# Side-chain edits in a minibinder against MTB12

The target is the low molecular weight antigen MTB12 from Mycobacteroides abscessus.

Target sequence: MKHVAIFLAAALSATAVLGAGDAHADPAAMPSSDELTQQLSVIFDNTANSAQRASYLEGGNAALPVADSIGGPIAEHRSMVSLHVENPTLEGDHVTSQLVMSVMGIGSQSRPMNWLERGGMWKLSNGSLCRLFSETNRGTRCPL

Starting binder sequence: NEEEIEEAIAKLVVVMKKVVKKAGMSEDERDDVVEILVRLLRKNPGGLREAIRRLRAGGSMRDLERFLRRPAMFALWILRFFKAGEA

Predicted starting complex, target first:
Amino acid sequence: MKHVAIFLAAALSATAVLGAGDAHADPAAMPSSDELTQQLSVIFDNTANSAQRASYLEGGNAALPVADSIGGPIAEHRSMVSLHVENPTLEGDHVTSQLVMSVMGIGSQSRPMNWLERGGMWKLSNGSLCRLFSETNRGTRCPL
Amino acid sequence: NEEEIEEAIAKLVVVMKKVVKKAGMSEDERDDVVEILVRLLRKNPGGLREAIRRLRAGGSMRDLERFLRRPAMFALWILRFFKAGEA
């Protein structure tokens, strides 16, 4: 497998975000790598509470079937697949990060992922979810 | 022993080539999928032992092909994800 050359981004310096976590109605705190990783673990787990999963998605309930299509292979092979989020960076009105997927014995690949703030919650953008969907479900149009 | 395992893997590759062809994978993906599938099985001792057991059971090849189909589809998913990252 070929790997994309990856340059280390500097640690996040977006200190303009106030508050602690997602409970605030005003400016949401800058999300950590661990928080976004946890969101993805819930998003792609079809046994998790559907309302919780939808709350992390810009598309809400409508995005759940798309998340299920991506998450099925991941859940089926959980012992061999890991996902984590690296280097969240505030870029204008969204957070950009790198999703890193690792498959045991094969390697790792990364993708930029965008998160939008909505109602005090950071939500995975429809564009990001659909990009993952299209990469793994070729020939099927993302409905979002 | 290692020699018996490697001989079994070589026989499994023959079966894997049939599986990827029957699954309708394009000719330009088949070899890469088989390579990934071998790597996945080597990292999954339980799955490898089960594949070898089915190979040696002397029954229908269909049971072994059925067992390998889901891992082969996962290998295709991996191949496509990694290739998309190169664009």

Every structure and binding effect described here is computed, and none is measured.

## The binder's fourth helix and its neighbours

What happens to binding if we go with F82→N in the binder? It is predicted to get weaker than in the starting design, which remains the running best. F82, on the fourth helix, lies against the target strand from I106 to Q109. With asparagine, the binder cannot be placed reliably, which suggests that a small polar group is a poor substitute for a broad ring here.

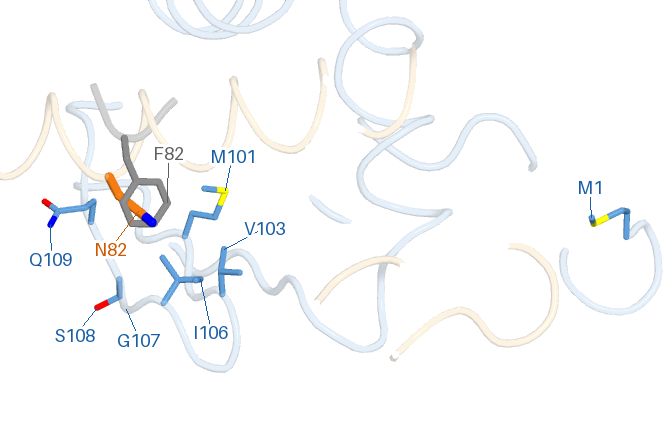
F82→N with target I106, G107, S108 and Q109, showing the old side chain in gray, the new one in orange and target residues in blue. These views use one predicted model apiece and draw its polar contacts as dashes; the text counts only contacts that most of the models share.

Is binding gained or reduced with K43→Y, I78→F, G85→Q and E86→I together? Reduced, by prediction. Beforehand, binder K43 meets target G105 and binder I78 meets target V103, while the other two positions make little contact. The variant has no dependable bound structure. Its bulkier side chains may crowd the interface, but no single edit can be blamed.

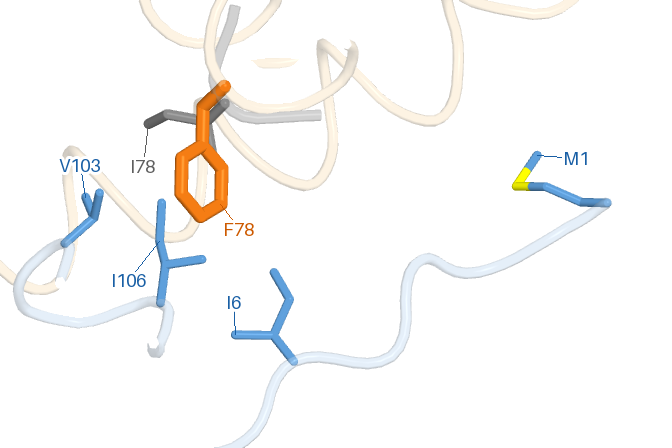
I78→F with target V103 and I106.

How does R80→E rate as a change to binding? Beneficial, according to the prediction, so it enters the running best. On the fourth helix, R80 holds its positive charge close to that of target R138. Glutamate turns this likely repulsion into a salt bridge, a plausible source of the gain. Nearby, binder W77 gains a hydrogen bond to target E135, although binder F81 loses its backbone hydrogen bond to target R111.

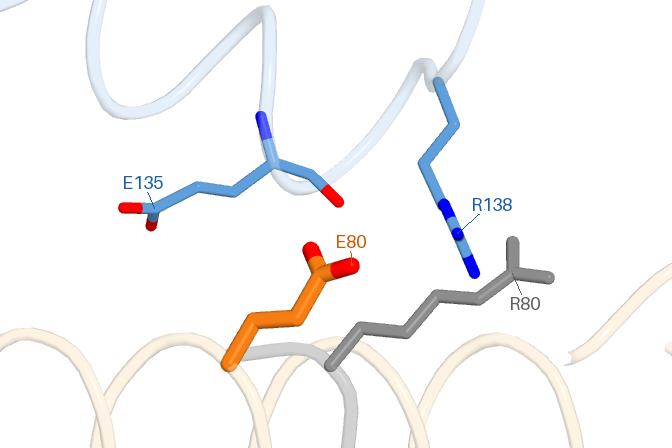
R80→E with target E135 and R138.

Should the A84→P variant be considered a downgrade from the running best? Yes, a large predicted downgrade. A84, near the end of the fourth helix, rests against target R111, whereas proline makes no lasting contact. Proline lacks the backbone hydrogen that helps hold a helix together, so it may distort this turn.

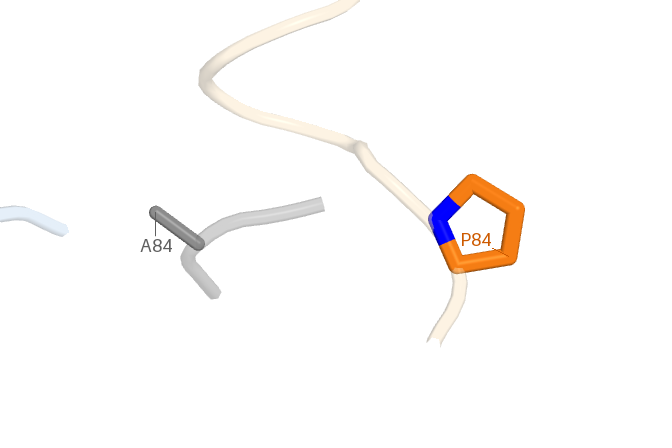
A84→P, with the old binder laid onto the new pose and no target residue near enough to be drawn.

What does K43→I do to binding? Binding is expected to weaken. Lysine and isoleucine at this second-helix position both touch target M80 and M104, so the contacts do not explain the loss. One possibility is that isoleucine, which branches next to the backbone, sits less comfortably in the helix.

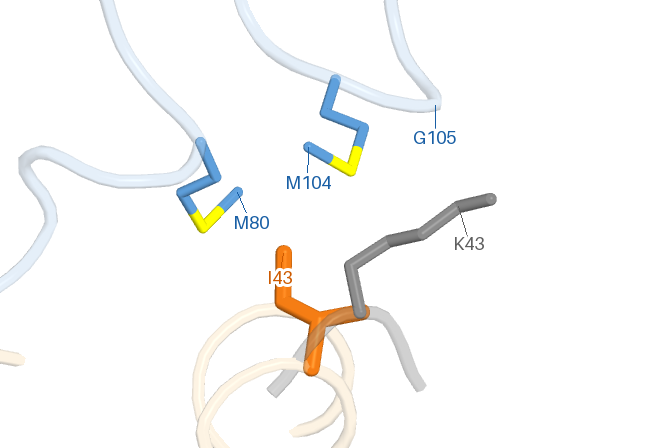
K43→I with target M80, M104 and G105.

Do N44→E, F74→L, L76→M and F81→Y together add to binding or reduce it? They reduce predicted binding sharply. The new loop glutamate hydrogen-bonds to target H77, but binder positions 74 and 76 lose target V81 and R138 respectively, and the salt bridge from binder E29 to target R138 disappears. Binder Y81 hydrogen-bonds to the backbone of target L99 while giving up nonpolar contact with that residue and target L132. The new bonds apparently cannot repay these losses, though each edit's share is unknown.

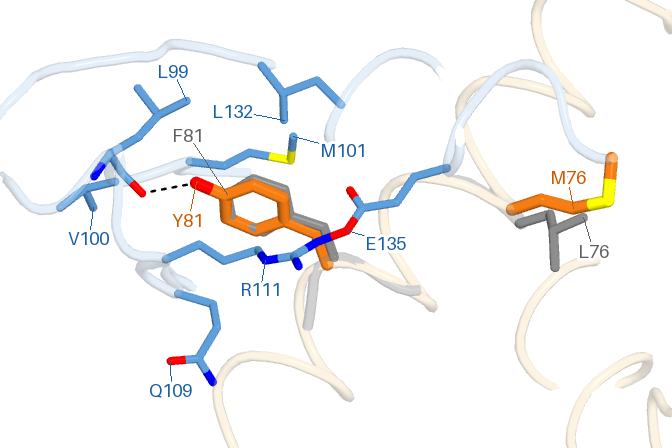
F81→Y and L76→M with target L99, M101, Q109, R111 and L132.

## Around the target's R138, R111 and M80

How should we rate E29→W? Most likely neutral, with predicted binding about the same, and the edit is not kept. E29, on the second helix, forms a salt bridge with target R138, while tryptophan finds no steady partner. The bridge may be dispensable, or contacts gained elsewhere, such as binder I78 against target M101, may offset its loss.

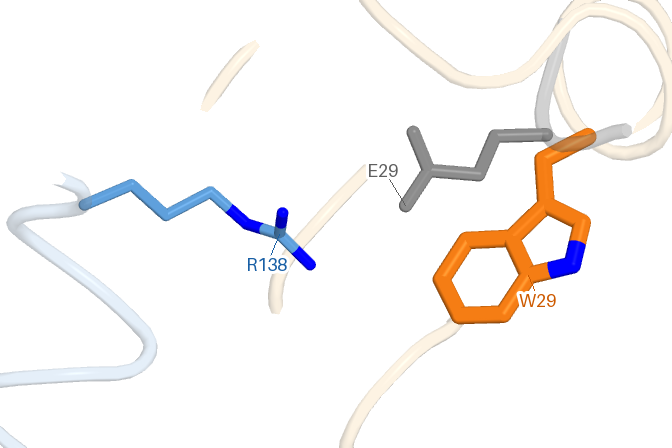
E29→W with target R138.

Is G85→S a step down from the running best? Yes, a computed step down. G85, on the fourth helix, only grazes target Q109, S110 and R111. Serine leans on target Q109 and hydrogen-bonds to the backbone of target S110. These added contacts leave the decline unexplained.

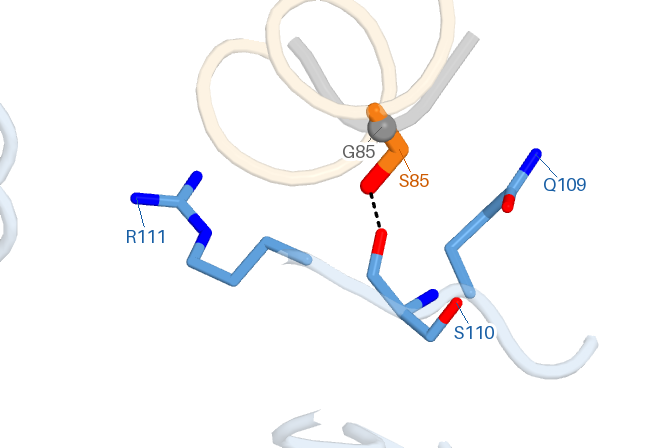
G85→S with target Q109, S110 and R111.

What becomes of binding with A84→F? It gets much weaker in the prediction. Alanine sits against target R111, but the far larger phenylalanine only brushes it. As with proline at this position, binder R39 also loses target I106. The site seems to suit a compact, helix-friendly residue.

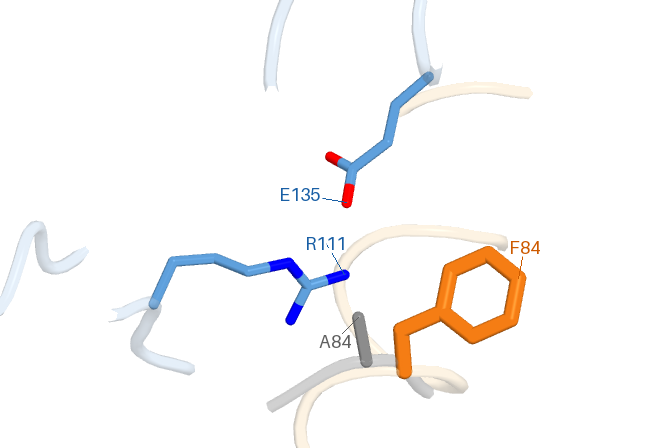
A84→F with target R111 and E135.

Is binding gained or lost with K43→A? A gain is predicted, and the edit joins E80 in the running best. Lysine touches target M80 and M104, while alanine keeps only M80, so added contact is not the explanation. Since isoleucine does worse here, the benefit may come from alanine's small size and preference for helices, more than from removing a charge.

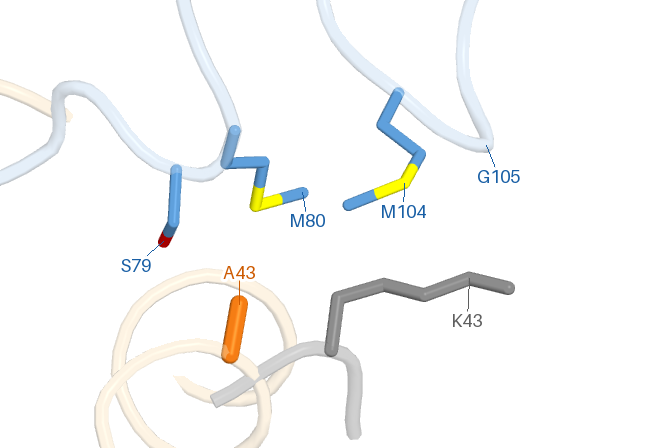
K43→A with target S79, M80, M104 and G105.

## The aromatic rings around the target's M101

How does the combination of L40→Q, P71→H, W77→F and E80→R rate? Harmful to modelled binding. Binder H71 gains a hydrogen bond to target H77, which binder position 40 no longer reaches. The smaller ring at binder position 77 loses target I74 and the hydrogen bond to target E135, and binder R80 trades a salt bridge for a like charge beside target R138. Any of these could contribute.

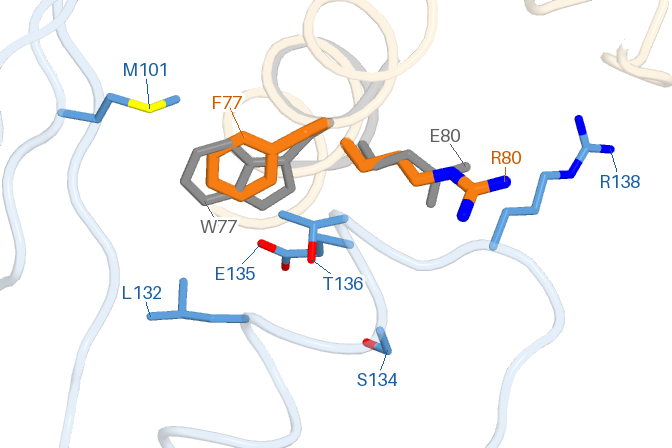
W77→F and E80→R with target M101, E135, T136 and R138, the old binder laid onto the new pose.

Should a variant carrying M25→D, R70→Y, W77→H and F82→H count as a downgrade? Yes, a severe one by prediction, with no trustworthy placement on the target. In the running best, binder M25 skims target R138, binder R70 pairs with target E76, and binder W77 and F82 both lie against target M101. Removing a salt bridge and making two rings smaller and more polar could each be costly, but this trial does not separate the edits.

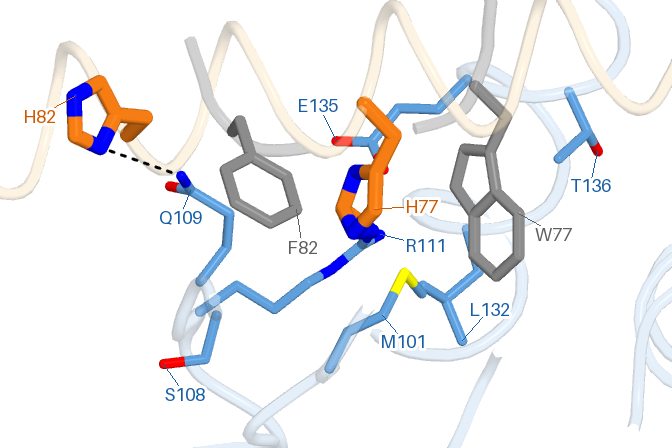
W77→H and F82→H with target M101, S108, Q109, E135 and T136.

What happens if we go with F81→E? Predicted binding falls steeply, and the bound arrangement becomes uncertain. F81 nestles among target L99, M101 and L132 and along the target strand from Q109 to R111. Glutamate probably fails because it puts a charge in a largely nonpolar site, even with an arginine nearby.

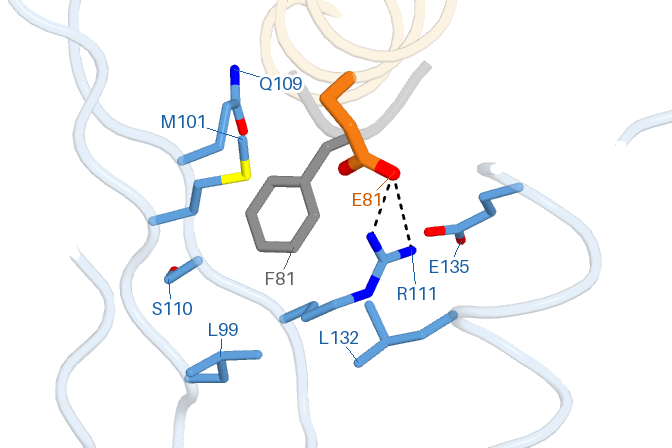
F81→E with target L99, M101, Q109, R111 and L132.

Is binding gained or reduced with G47→M, W77→F, I78→T and E80→R? Gained, as computed, and all four edits pass into the running best. On the third helix, M47 lightly touches target H77 and M80, where glycine has no stable contact. Binder F77 keeps tryptophan's target neighbours I74, M101, E135 and T136, without the hydrogen bond. Binder T78 keeps target V103 but loses M101, and binder R80 again faces the like charge of target R138.

Elsewhere, binder L40 picks up target I106 and binder N44 picks up target M80, but other contacts vanish, so the cause of the gain is unclear. W77→F and E80→R also appear together in a losing trial, which suggests that the accompanying edits matter.

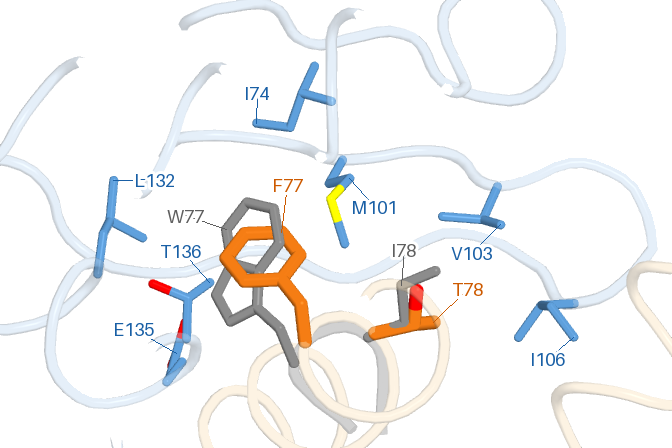
W77→F and I78→T with target I74, M101, V103, E135 and T136.

## The charged edge of the interface

How would we rate A84→E? Harmful, the prediction says. Alanine simply rests on target R111, while glutamate forms a salt bridge with it but also approaches the negative charge of target E135. Repulsion may outweigh the bridge, and the result again fits a preference for a small residue here.

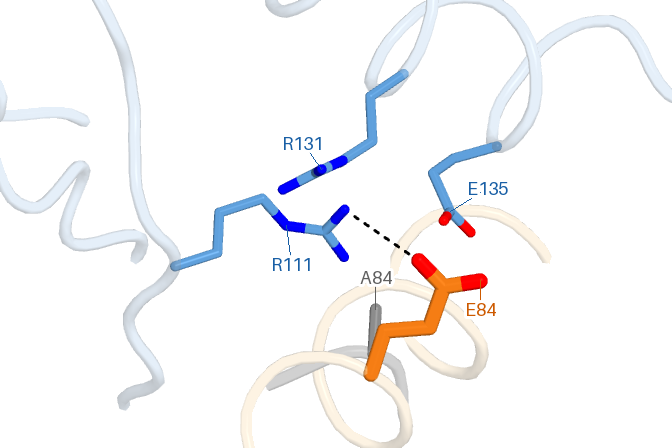
A84→E with target R111, R131 and E135.

Is S26→P a downgrade from the running best? No, it is a predicted upgrade, and it is kept. This loop serine hardly reaches target R138, whereas proline settles against it, and binder D28 gains a salt bridge to the same arginine. Binder F77 also reaches target I70, and binder R80 hydrogen-bonds to the backbone of target T136. Proline may stiffen the loop in a shape that suits the target.

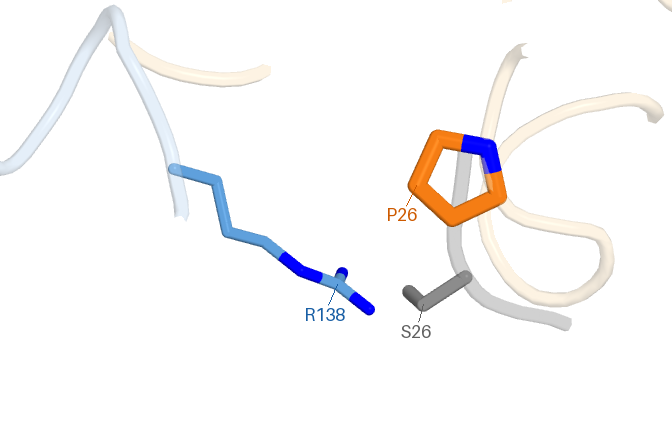
S26→P with target R138.

## The interface as a whole

Which design ranks highest? It is the one carrying S26→P, K43→A, G47→M, W77→F and I78→T, with position 80 back at arginine. Its predicted binding is far better than the start's, and its interface is modelled with confidence.

Final binder sequence: NEEEIEEAIAKLVVVMKKVVKKAGMPEDERDDVVEILVRLLRANPGMLREAIRRLRAGGSMRDLERFLRRPAMFALFTLRFFKAGEA

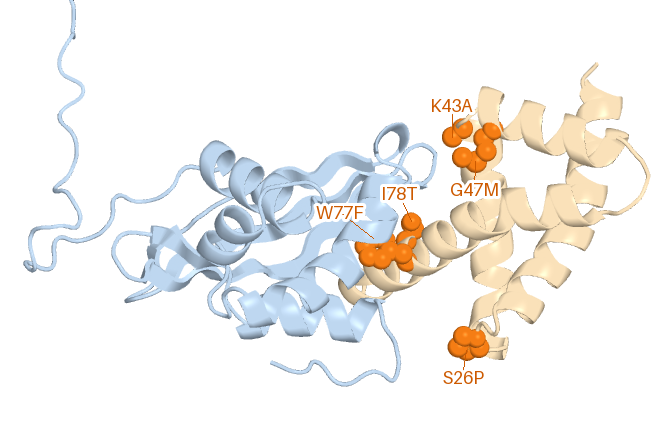
The whole final complex, with the target in pale blue, the binder in pale orange and the side chains that differ from the start as orange spheres.

What does this target want from a binder? The predictions favor an aromatic face on the fourth helix. Binder F81 covers target L99, M101 and L132, and binder F82 covers the target strand from I106 to Q109, and single edits support both. Binder F74 and F77 extend this face toward target P73, with position 77 accepting tryptophan or phenylalanine. On the second helix, binder I36, R39 and L40 gather around target I106.

At the edges, the predictions favor alanine at binder positions 43 and 84, glycine at 85 and proline in the loop at 26. Acidic side chains near target R138 can help, although neither binder E29 nor E80 appears essential. The predictions argue against polar or charged replacements for binder F81 and F82, against proline or larger side chains at 84, and against assuming that an extra hydrogen bond or salt bridge makes a better design.